The target is a transcriptional regulator, or possibly one domain of it: MAGRNDPQGSNRDIRDDFRAEIREFLGTRRARVTPEQAGLPLYGGERRRVTGLRREEVALLAGISSEYYTRLERGNATGVSESVIEGIAQALQLDEAERIHLLDLLRGAGTTRPPRRRPAQKRVRPTVQRVLDSMAGTPAFILSGRGDNLAANHLGRALFSPVYADPVRPPNNARFVFLSPHATEFFRHWDEVAGDTVAMLRAEAGRDLYDRRLTDLIGELSTRSEEFRRRWAAHNVRIHTTGVKLLHHPVVGDLDLPFETFPLPDGPSQFLLTYTAEPHSPSQDALNLLASWAATNNDIKRSTPANNSKPADSAETPD

The starting design is a 63-residue minibinder: MLLETITKEIGGYKVTIDLFNDDDDDDYLVIVFLKNLETGKEYLIIFRYDADDDELDVEVWTL

Modelled complex:
């Protein structure tokens, strides 16, 4: 039997994301405070493998047990008292905004039911979305390190419209590459794209060991795609932040599109991906035709009121 | 951070291991693909080790 069976996967995903946010916040703040800054004695370097505070040192400074702090940092503590929160804030030398953020996180952890609010997934800021929307002639996307399409502009959604057939949201490039029957036609050099996709996922596993959505994605792709399994075992590690994407679009035909990738400062593993065409080329003509086609069809097929900033199920992602 | 990738054939299995470490902690993520070369059965095994808690979490996917 293939795959992992988790009948409560939706609720588990929400709790895991929430716990990951608590762990990331406390872990990064713990890492930035040295024992010297906290006034702790230094032991001649034996067993010290990190420069920041250990969990046991935070617990000591906060006046709580090491076991309790560890459960709290992992998001497994409920009913955390204000005095404990203040002790942790002092131990980690949090400023007022950080202290308020910690209180908000731990209030969420203290409920008997998961909050209806999403844990902090990397939501794209509205000002970033406005930049995407201002780039009307340039297909553009915000991607996660796992290849999730977190945002796209109109031309970007048109360019990668074949990704929309997958009902999973947010749309994911690795799922399209390995699970869609249309991917080998859409990517004219599919073998190269497949290898680059695996390399990207391997790199992301090294950036965030705790991203269970990533390892769930790896598991699903491994279960459903022999090509994914084979390429993971091949240990391809090349990662390309620039290059040319060779596409066959179902409406406008072939496009040779240079791409550029830019990391964003607001969260780990958010990237701006842009496509352009060589000026005065057949690809530029095809991209212009796609823009016209998308504007006409959008006006005819979908007259949806633009009044909801909630993520749509139909967001597309490029490779 | 990816520390090491190992691919070997041992005892009738093809084994691929990727070992990842957190730069700030002694935590590990290990991704293992196993293929029984005689039967063709394949498995994906994901280990997560948390050094501070001394906890090992193991997930097995039958492929």
């Amino acid at each position: 039997m293939a795959g992992r069976n988790d009948p409560q996967g939706s609720n588990r995903d929400i709790r895991d994301d929430f716990r990951a946010e608590i762990r990331e916040f406390l872990g990064t703040r713990r890492a930035r405070v040295t024992p010297e800054q906290a006034g702790l004695p230094l032991y001649g370097g034996e067993r010290r493998r990190v420069t920041g505070l250990r969990r046991e040192e935070v617990a000591l400074l906060a006046g709580i047990s090491s076991e309790y702090y560890t459960r709290l940092e992992r998001g497994n503590a409920t009913g955390v008292s204000e005095s404990v929160i203040e002790g942790i804030a002092q131990a980690l030398q949090l400023d007022e905004a950080e202290r308020i953020h910690l209180l908000d996180l731990l209030r969420g952890a203290g409920t008997t039911r998961p909050p209806r609010r999403r844990p902090a997934q990397k939501r794209v800021r509205p000002t970033v979305q406005r930049v995407l929307d201002s780039m009307a002639g340039t297909p553009a996307f915000i991607l996660s390190g796992r290849g999730d399409n977190l945002a796209a502009n109109h031309l970007g959604r048109a360019l990668f419209s074949p990704v929309y057939a997958d009902p999973v949201r947010p749309p994911n490039n690795a799922r399209f590459v390995f699970l869609s029957p249309h991917a080998t036609e859409f990517f004219r050099h599919w073998d190269e794209v497949a290898g680059d996709t695996v390399a990207m996922l391997r790199a992301e596993a090294g950036r965030d060991l705790y991203d269970r959505r990533l390892t769930d994605l790896i598991g699903e792709l491994s279960t459903r795609s022999e090509e994914f399994r084979r390429r993971w075992a091949a240990h391809n590690v090349r990662i390309h932040t620039t290059g040319v994407k060779l596409l066959h679009h179902p409406v406008v035909g072939d496009l040779d599109l240079p791409f550029e990738t830019f990391p964003l400062p607001d969260g780990p593993s958010q990237f701006l991906l842009t496509y352009t065409a060589e000026p005065h080329s057949p690809s530029q003509d095809a991209l212009n035709l796609l823009a016209s086609w998308a504007a006409t069809n959008n006006d005819i097929k979908r007259s949806t009121p633009a009044n909801n900033s909630k993520p749509a199920d139909s967001a597309e992602t490029p490779d | 951070m990816l520390l090491e990738t190992i691919t070997k054939e041992i005892g009738g299995y093809k084994v691929t291991i990727d070992l990842f470490n957190d730069d700030d902690d002694d935590d590990y993520l290990v991704i293992v693909f196993l293929k029984n070369l005689e039967t063709g059965k394949e498995y994906l095994i994901i280990f997560r080790y948390d050094a501070d808690d001394d906890e090992l979490d193991v997930e097995v996917w039958t492929l």

The binder lays its five strands against a largely helical site. There the target offers nonpolar surface at Ala205, Leu209, Tyr210, Ile218 and Trp232, along with positive charge at Arg202, Arg212 and Arg229. All structures and outcomes here are computed predictions, unverified by experiment. Each trial makes changes to the best binder so far, called the template.

## Trial 1

Hypothetically, would p.Asn21Ser and p.Asp24Asn make this binder worse or better at binding the target? Far better, by prediction.

Binder position 21, on strand 2, only grazes target Gly206 and Leu209 with either side chain. In the following loop, Asp24 has no steady contact, whereas Asn24 rests against target Arg55. Binder Asp22 also gains salt bridges to target Arg55 and Arg74, and binder Met1 meets target Arg49. The acidic loop's closer engagement with these arginines may explain the gain, though neither change can be credited alone. Both enter the template.

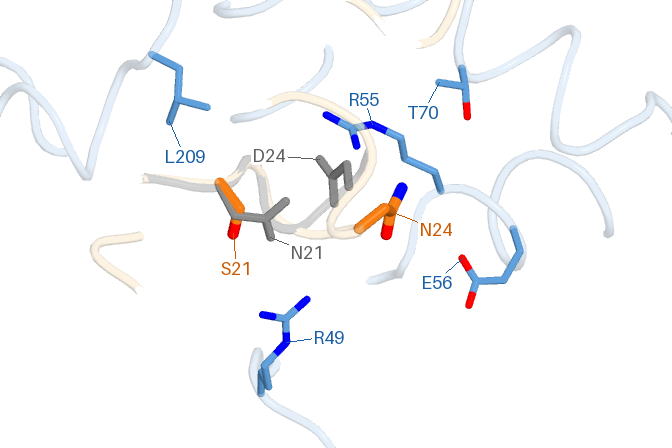
Changes p.Asn21Ser and p.Asp24Asn near target Arg49, Arg55 and Leu209, with old side chains in gray (laid onto the new pose), new ones in orange and target residues in blue. These views use one predicted model apiece and draw its polar contacts as dashes; the text counts only contacts that most of the models share.

## Trial 2

How is binding affected by p.Asp18Gln, p.Tyr28Trp and p.Trp61Tyr? Very negatively, the prediction says, so the template stays.

The variant has no reliable placement, leaving only the old contacts to reason from. Binder Asp18 forms a salt bridge with target Arg202 and a hydrogen bond with target Trp232, and neutral glutamine cannot keep the charge pair. That is a plausible cost, but binder Tyr28, which skims target Leu209, and Trp61, which lies against target Gly3, Arg4 and Gly219, change too.

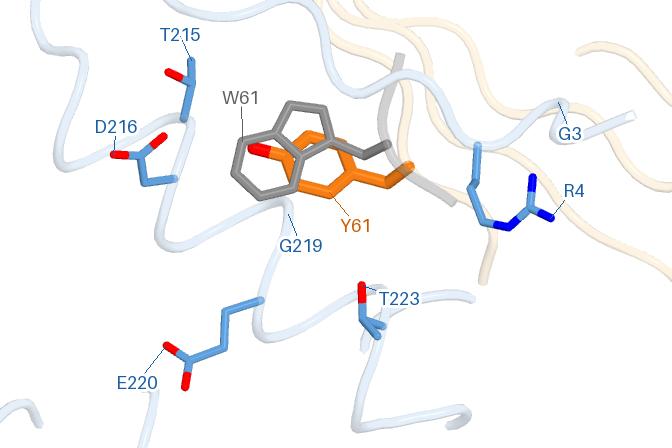
Change p.Trp61Tyr with target Gly3, Arg4 and Gly219.

## Trial 3

Is the version with p.Thr7Val, p.Asp27Trp and p.Ala51Gln a better binder than the template? No, it is predicted to be poorer, and it is set aside.

Valine lacks the hydroxyl of binder Thr7, and the hydrogen bond to target His235 goes. On strand 3, Trp27 covers target Leu209 and Tyr210 but gives up aspartate's salt bridge to target Arg74 and hydrogen bond to Tyr210. Binder loop position 51 loses a faint touch on target Arg74. The added nonpolar contact apparently does not repay the lost polar bonds.

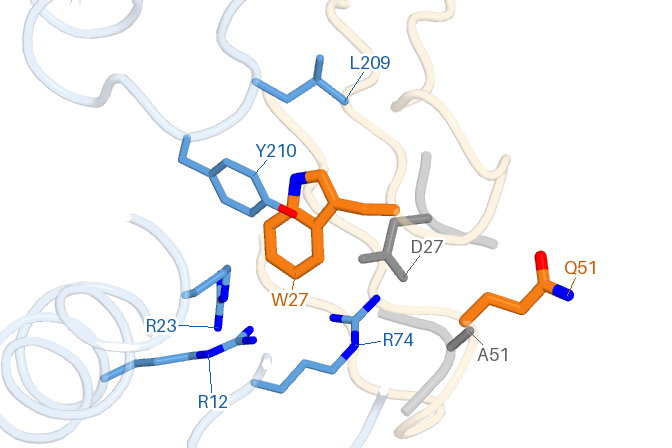
Changes p.Asp27Trp and p.Ala51Gln with target Arg74, Leu209 and Tyr210.

## Trial 4

What is the expected outcome of p.Met1Asn, p.Thr5Gln and p.Trp61Thr? Binding is likely impaired relative to the template, which is kept.

Binder Asn1 retains the backbone hydrogen bond to target Gly206 but loses methionine's contact with target Arg49. Binder Gln5 lacks threonine's hydrogen bond to target Arg202. On strand 5, small Thr61 leaves tryptophan's partners behind and just reaches target Thr223. The binder also shifts, losing salt bridges from its Asp22 and Asp23, so the cost may be widely spread.

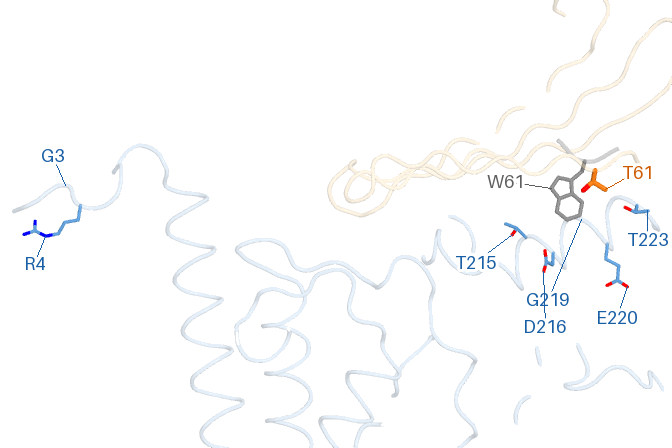
Change p.Trp61Thr with target Arg4, Gly219 and Thr223.

## Trial 5

Frankly, are p.Arg48Val and p.Thr62Gln bad news for binding? Yes, predicted binding suffers, and neither is kept.

From strand 4, binder Arg48 hydrogen-bonds to target Thr215 and the backbone of Leu209. Valine can make neither bond and merely brushes Leu209. Those bonds may be worth more than relief from the like charge of target Arg212. However, binder position 62 also loses contact with target Met1 and a backbone hydrogen bond to target Gly3.

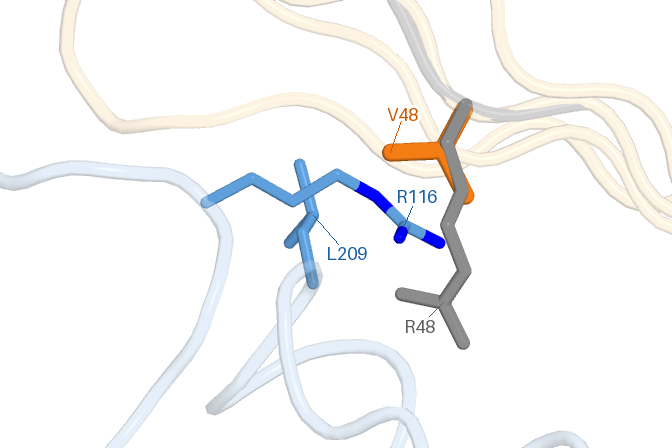
Change p.Arg48Val with target Arg116 and Leu209, the old binder laid onto the new pose.

## Trial 6

Would p.Ser21Gly, p.Leu29Ala and p.Glu59Phe make binding worse or better? Far worse in the model, so the template stands.

No dependable pose emerges. In the template, binder Leu29 sits against target Leu209 and Thr215, and binder Glu59 pairs with target Arg212, although it lies near target Asp6 and Asp216. Alanine would shrink the nonpolar contact, phenylalanine would remove the salt bridge, and glycine might loosen strand 2. Any of these could contribute.

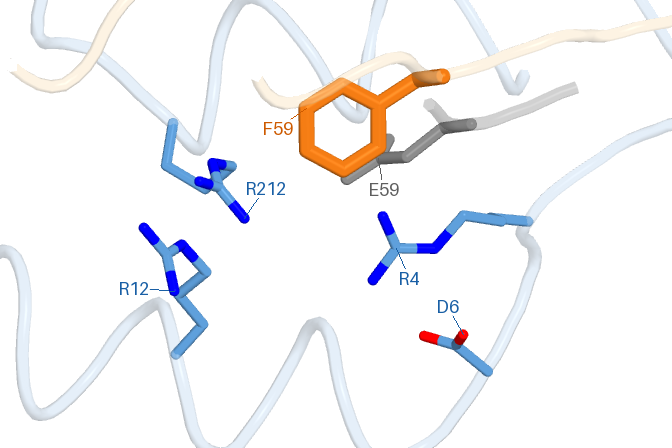
Change p.Glu59Phe with target Arg4, Asp6, Arg12 and Arg212.

## Trial 7

How do p.Leu3Val, p.Asp25Gly and p.Phe47Leu affect binding? Positively, by prediction, and all three join the template.

Binder strand positions 3 and 47 have no steady target contact before or after, and loop Gly25 gives up a salt bridge to target Arg49. Binder Asp52 gains contact with target Arg113, while binder Asp22 loses its bridge to target Arg55. The contacts do not explain the improvement. Valine suits strands and glycine suits turns, so the binder's own fold may benefit.

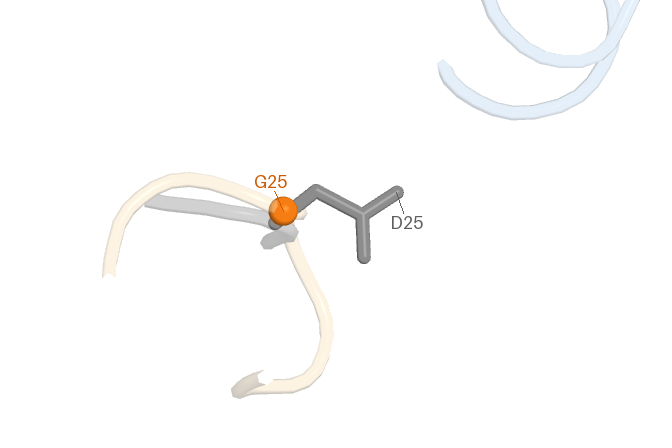
Change p.Asp25Gly, the old binder laid onto the new pose, with no target residue near enough to draw.

## Trial 8

Does the version with p.Leu2His, p.Glu42Arg and p.Arg48Ile bind better than the template? No, it is modelled as a poorer binder and is dropped.

Binder position 2 stays at the fringe of the interface. On strand 4, Arg42 replaces a salt bridge to target Arg229 with a meeting of like charges. Binder Ile48 touches target Tyr210 but lacks arginine's hydrogen bonds, and the pose moves. Both strand 4 changes are plausible causes.

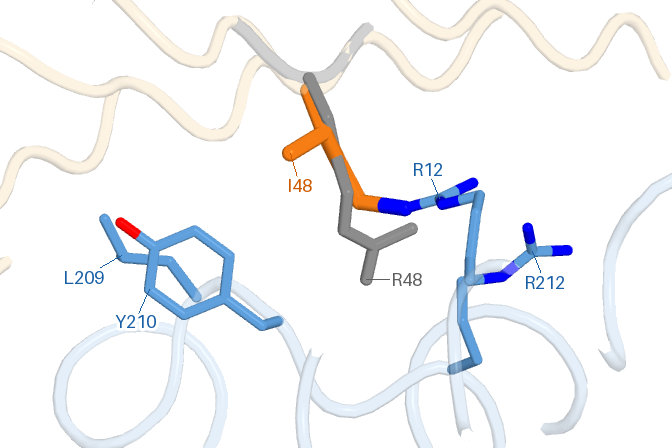
Change p.Arg48Ile with target Leu209, Tyr210 and Arg212, the old binder laid onto the new pose.

## Trial 9

What should we expect from p.Thr7Ser and p.Leu29Ile? Predicted binding is impaired relative to the template, which remains.

Binder Ser7 keeps a hydroxyl yet loses the hydrogen bond to target His235. Binder Ile29, branching closer to the backbone than leucine, only skims target Leu209 and Thr215. The binder shifts, and its Arg48 loses the bond to the target's Leu209 backbone. Both changes preserve chemical class, which suggests that exact shape matters at one or both positions.

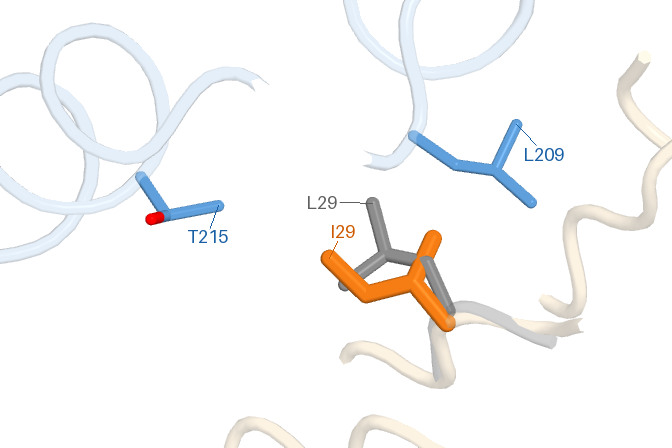
Change p.Leu29Ile with target Leu209 and Thr215, the old binder laid onto the new pose.

## Trial 10

Are p.Phe20Val, p.Asp27Ile and p.Leu63Gln bad news for binding? Yes, computed binding suffers greatly, and the template is unchanged.

The variant cannot be placed with confidence. In the template, binder Phe20 covers target Ala205 and Gly206, binder Asp27 hydrogen-bonds to target Tyr210, and the binder's terminal Leu63 nestles against target Ser222, Thr223 and Arg229. Shrinking the first, making the second nonpolar and making the third polar probably disturbs several parts of the interface at once.

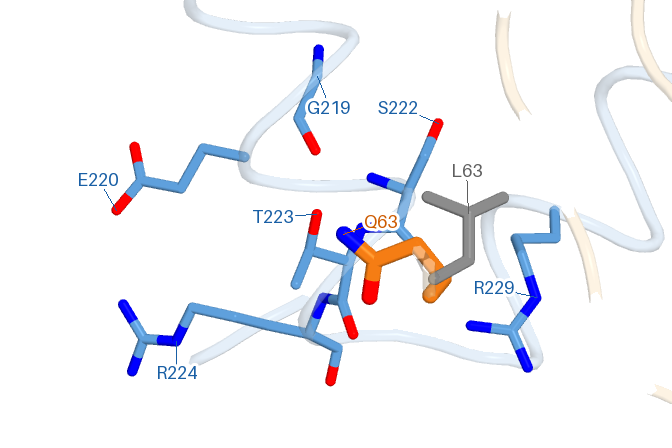
Change p.Leu63Gln with target Ser222, Thr223 and Arg229, the variant laid onto the template's pose.

## Trial 11

Hypothetically, would p.Asn24Asp, p.Leu56Trp and p.Asp57Glu make binding worse or better? Better, according to the model, and all three are carried forward.

Binder Asn24 has no steady contact in this template, while the restored Asp24 forms a salt bridge with target Arg55. Binder Asp22 regains bridges to target Arg55 and Arg74. On strand 5, position 56 still has no steady partner, and Glu57 keeps the bridge to target Arg212 as Glu59 loses its own. Better charge pairing in the loop may help, but trial 1 improves while removing Asp24, so that charge cannot simply take the credit.

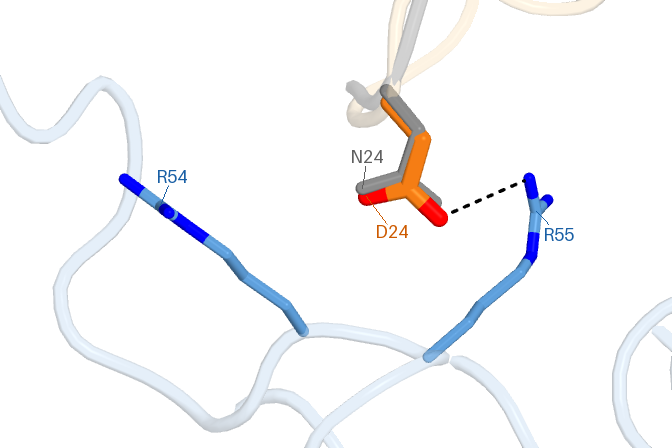
Change p.Asn24Asp with target Arg54 and Arg55, the old binder laid onto the new pose.

## Trial 12

How is binding affected by p.Thr16Asn, p.Asp24Asn and p.Trp61Tyr? Hardly at all, by prediction, so the template stays.

Binder position 16, on strand 2, touches the target only lightly either way. Binder Asn24 leaves target Arg55 for Arg30, which also gains a salt bridge from binder Asp26 and loses one from Asp23. The loop seems able to trade partners. Binder Tyr61 loses target Arg4 but keeps a ring against target Gly219.

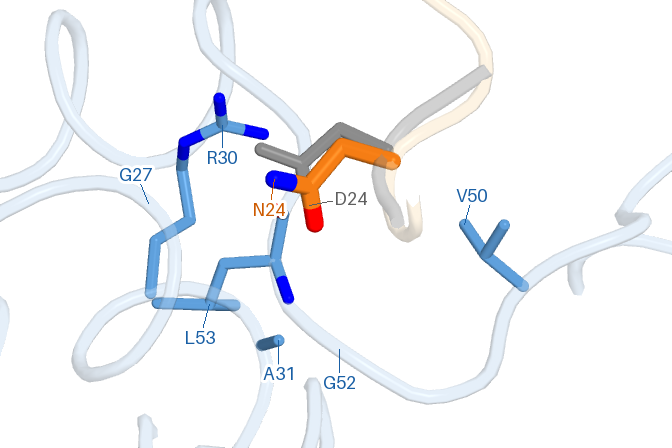
Change p.Asp24Asn with target Arg30 and Val50, the old binder laid onto the new pose.

## Trial 13

Is the version with p.Arg48Asp, p.Asp52His and p.Glu57Tyr a better binder than the template? No, it is predicted to be far poorer and is not kept.

The pose shifts, and binder Asp48 pairs with target Arg116 in place of arginine's bonds to target Leu209 and Thr215. Binder loop residue His52 loses the salt bridge to target Arg74, and binder Tyr57 loses the one to target Arg212. Binder Glu59 picks up Arg212, but the binder's Asp22 loses its bridges. The new charge pairs apparently cannot replace the old network.

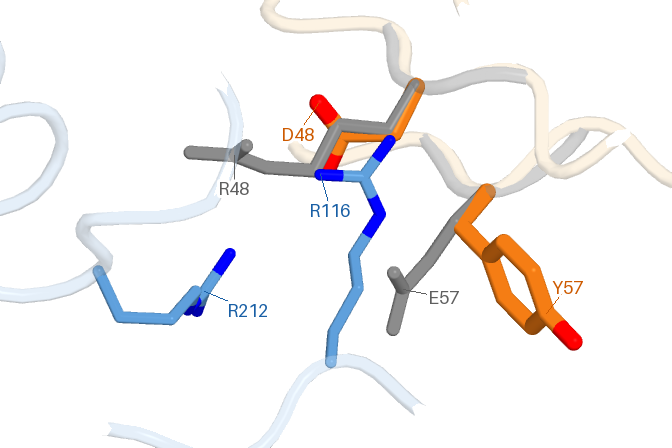
Changes p.Arg48Asp and p.Glu57Tyr with target Arg116 and Arg212, the old binder laid onto the new pose.

## Trial 14

What is the expected outcome of p.Thr16Asn and p.Trp61Tyr? Binding is likely comparable to that of the template, which is retained.

Binder Asn16 firms up a light contact with target Ala233, and binder Tyr61 again keeps target Gly219 while losing target Arg4. This variant differs from trial 12 only at position 24, so aspartate and asparagine appear about equal there. It also suggests that the large loss in trial 2 owes more to the changes at 18 or 28 than to tyrosine at 61.

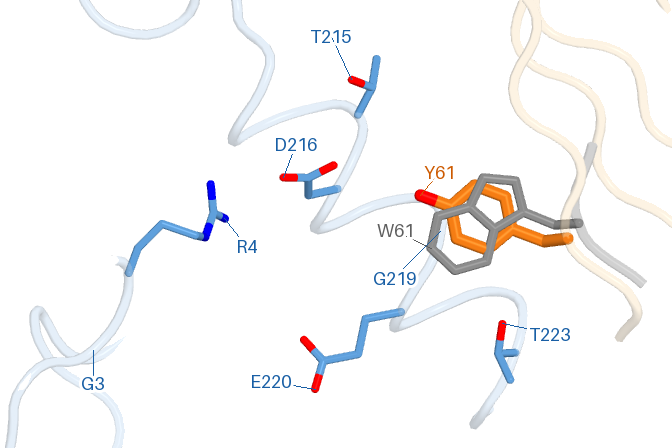
Change p.Trp61Tyr with target Arg4, Asp216 and Gly219.

## The design and its lessons

The best design comes from trial 11 and is predicted to bind far better than the start, with a confidently modelled interface. It carries p.Leu3Val, p.Asn21Ser, p.Asp25Gly, p.Phe47Leu, p.Leu56Trp and p.Asp57Glu: MLVETITKEIGGYKVTIDLFSDDDGDDYLVIVFLKNLETGKEYLIILRYDADDDEWEVEVWTL

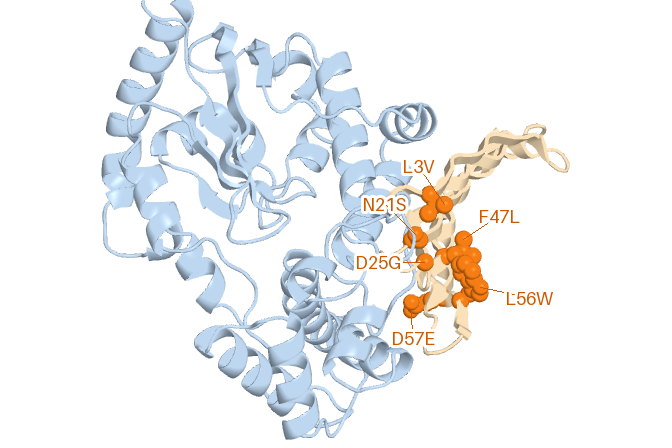
The whole final complex, with the target in pale blue, the binder in pale orange and side chains that differ from the start as orange spheres.

The predictions favor a binder with a nonpolar strand face bordered by acids, although grouped changes leave each position's share uncertain. On that face, binder Phe20 and Leu29 cover target Ala205, Gly206, Leu209 and Thr215. Binder Ile31, Phe33, Leu44 and Ile46, all untested, extend the patch together with Leu63. Binder position 61 appears to suit either tryptophan or tyrosine over target Gly219.

The target's arginines call for negative partners: binder Asp18 for Arg202, Glu42 for Arg229 and an acid at 57 for Arg212. Binder aspartates 22, 23, 26, 27 and 52 between them meet target Arg30, Arg55 and Arg74, while binder position 24 accepts asparagine too. Hydrogen bonds from binder Thr5, Thr7 and Arg48 are also favored, and every variant replacing Arg48 fares worse despite that residue's closeness to target Arg212. The predictions argue against shrinking or reshaping the nonpolar contacts, replacing paired acids with hydrophobic side chains, and placing a positive charge opposite target Arg229.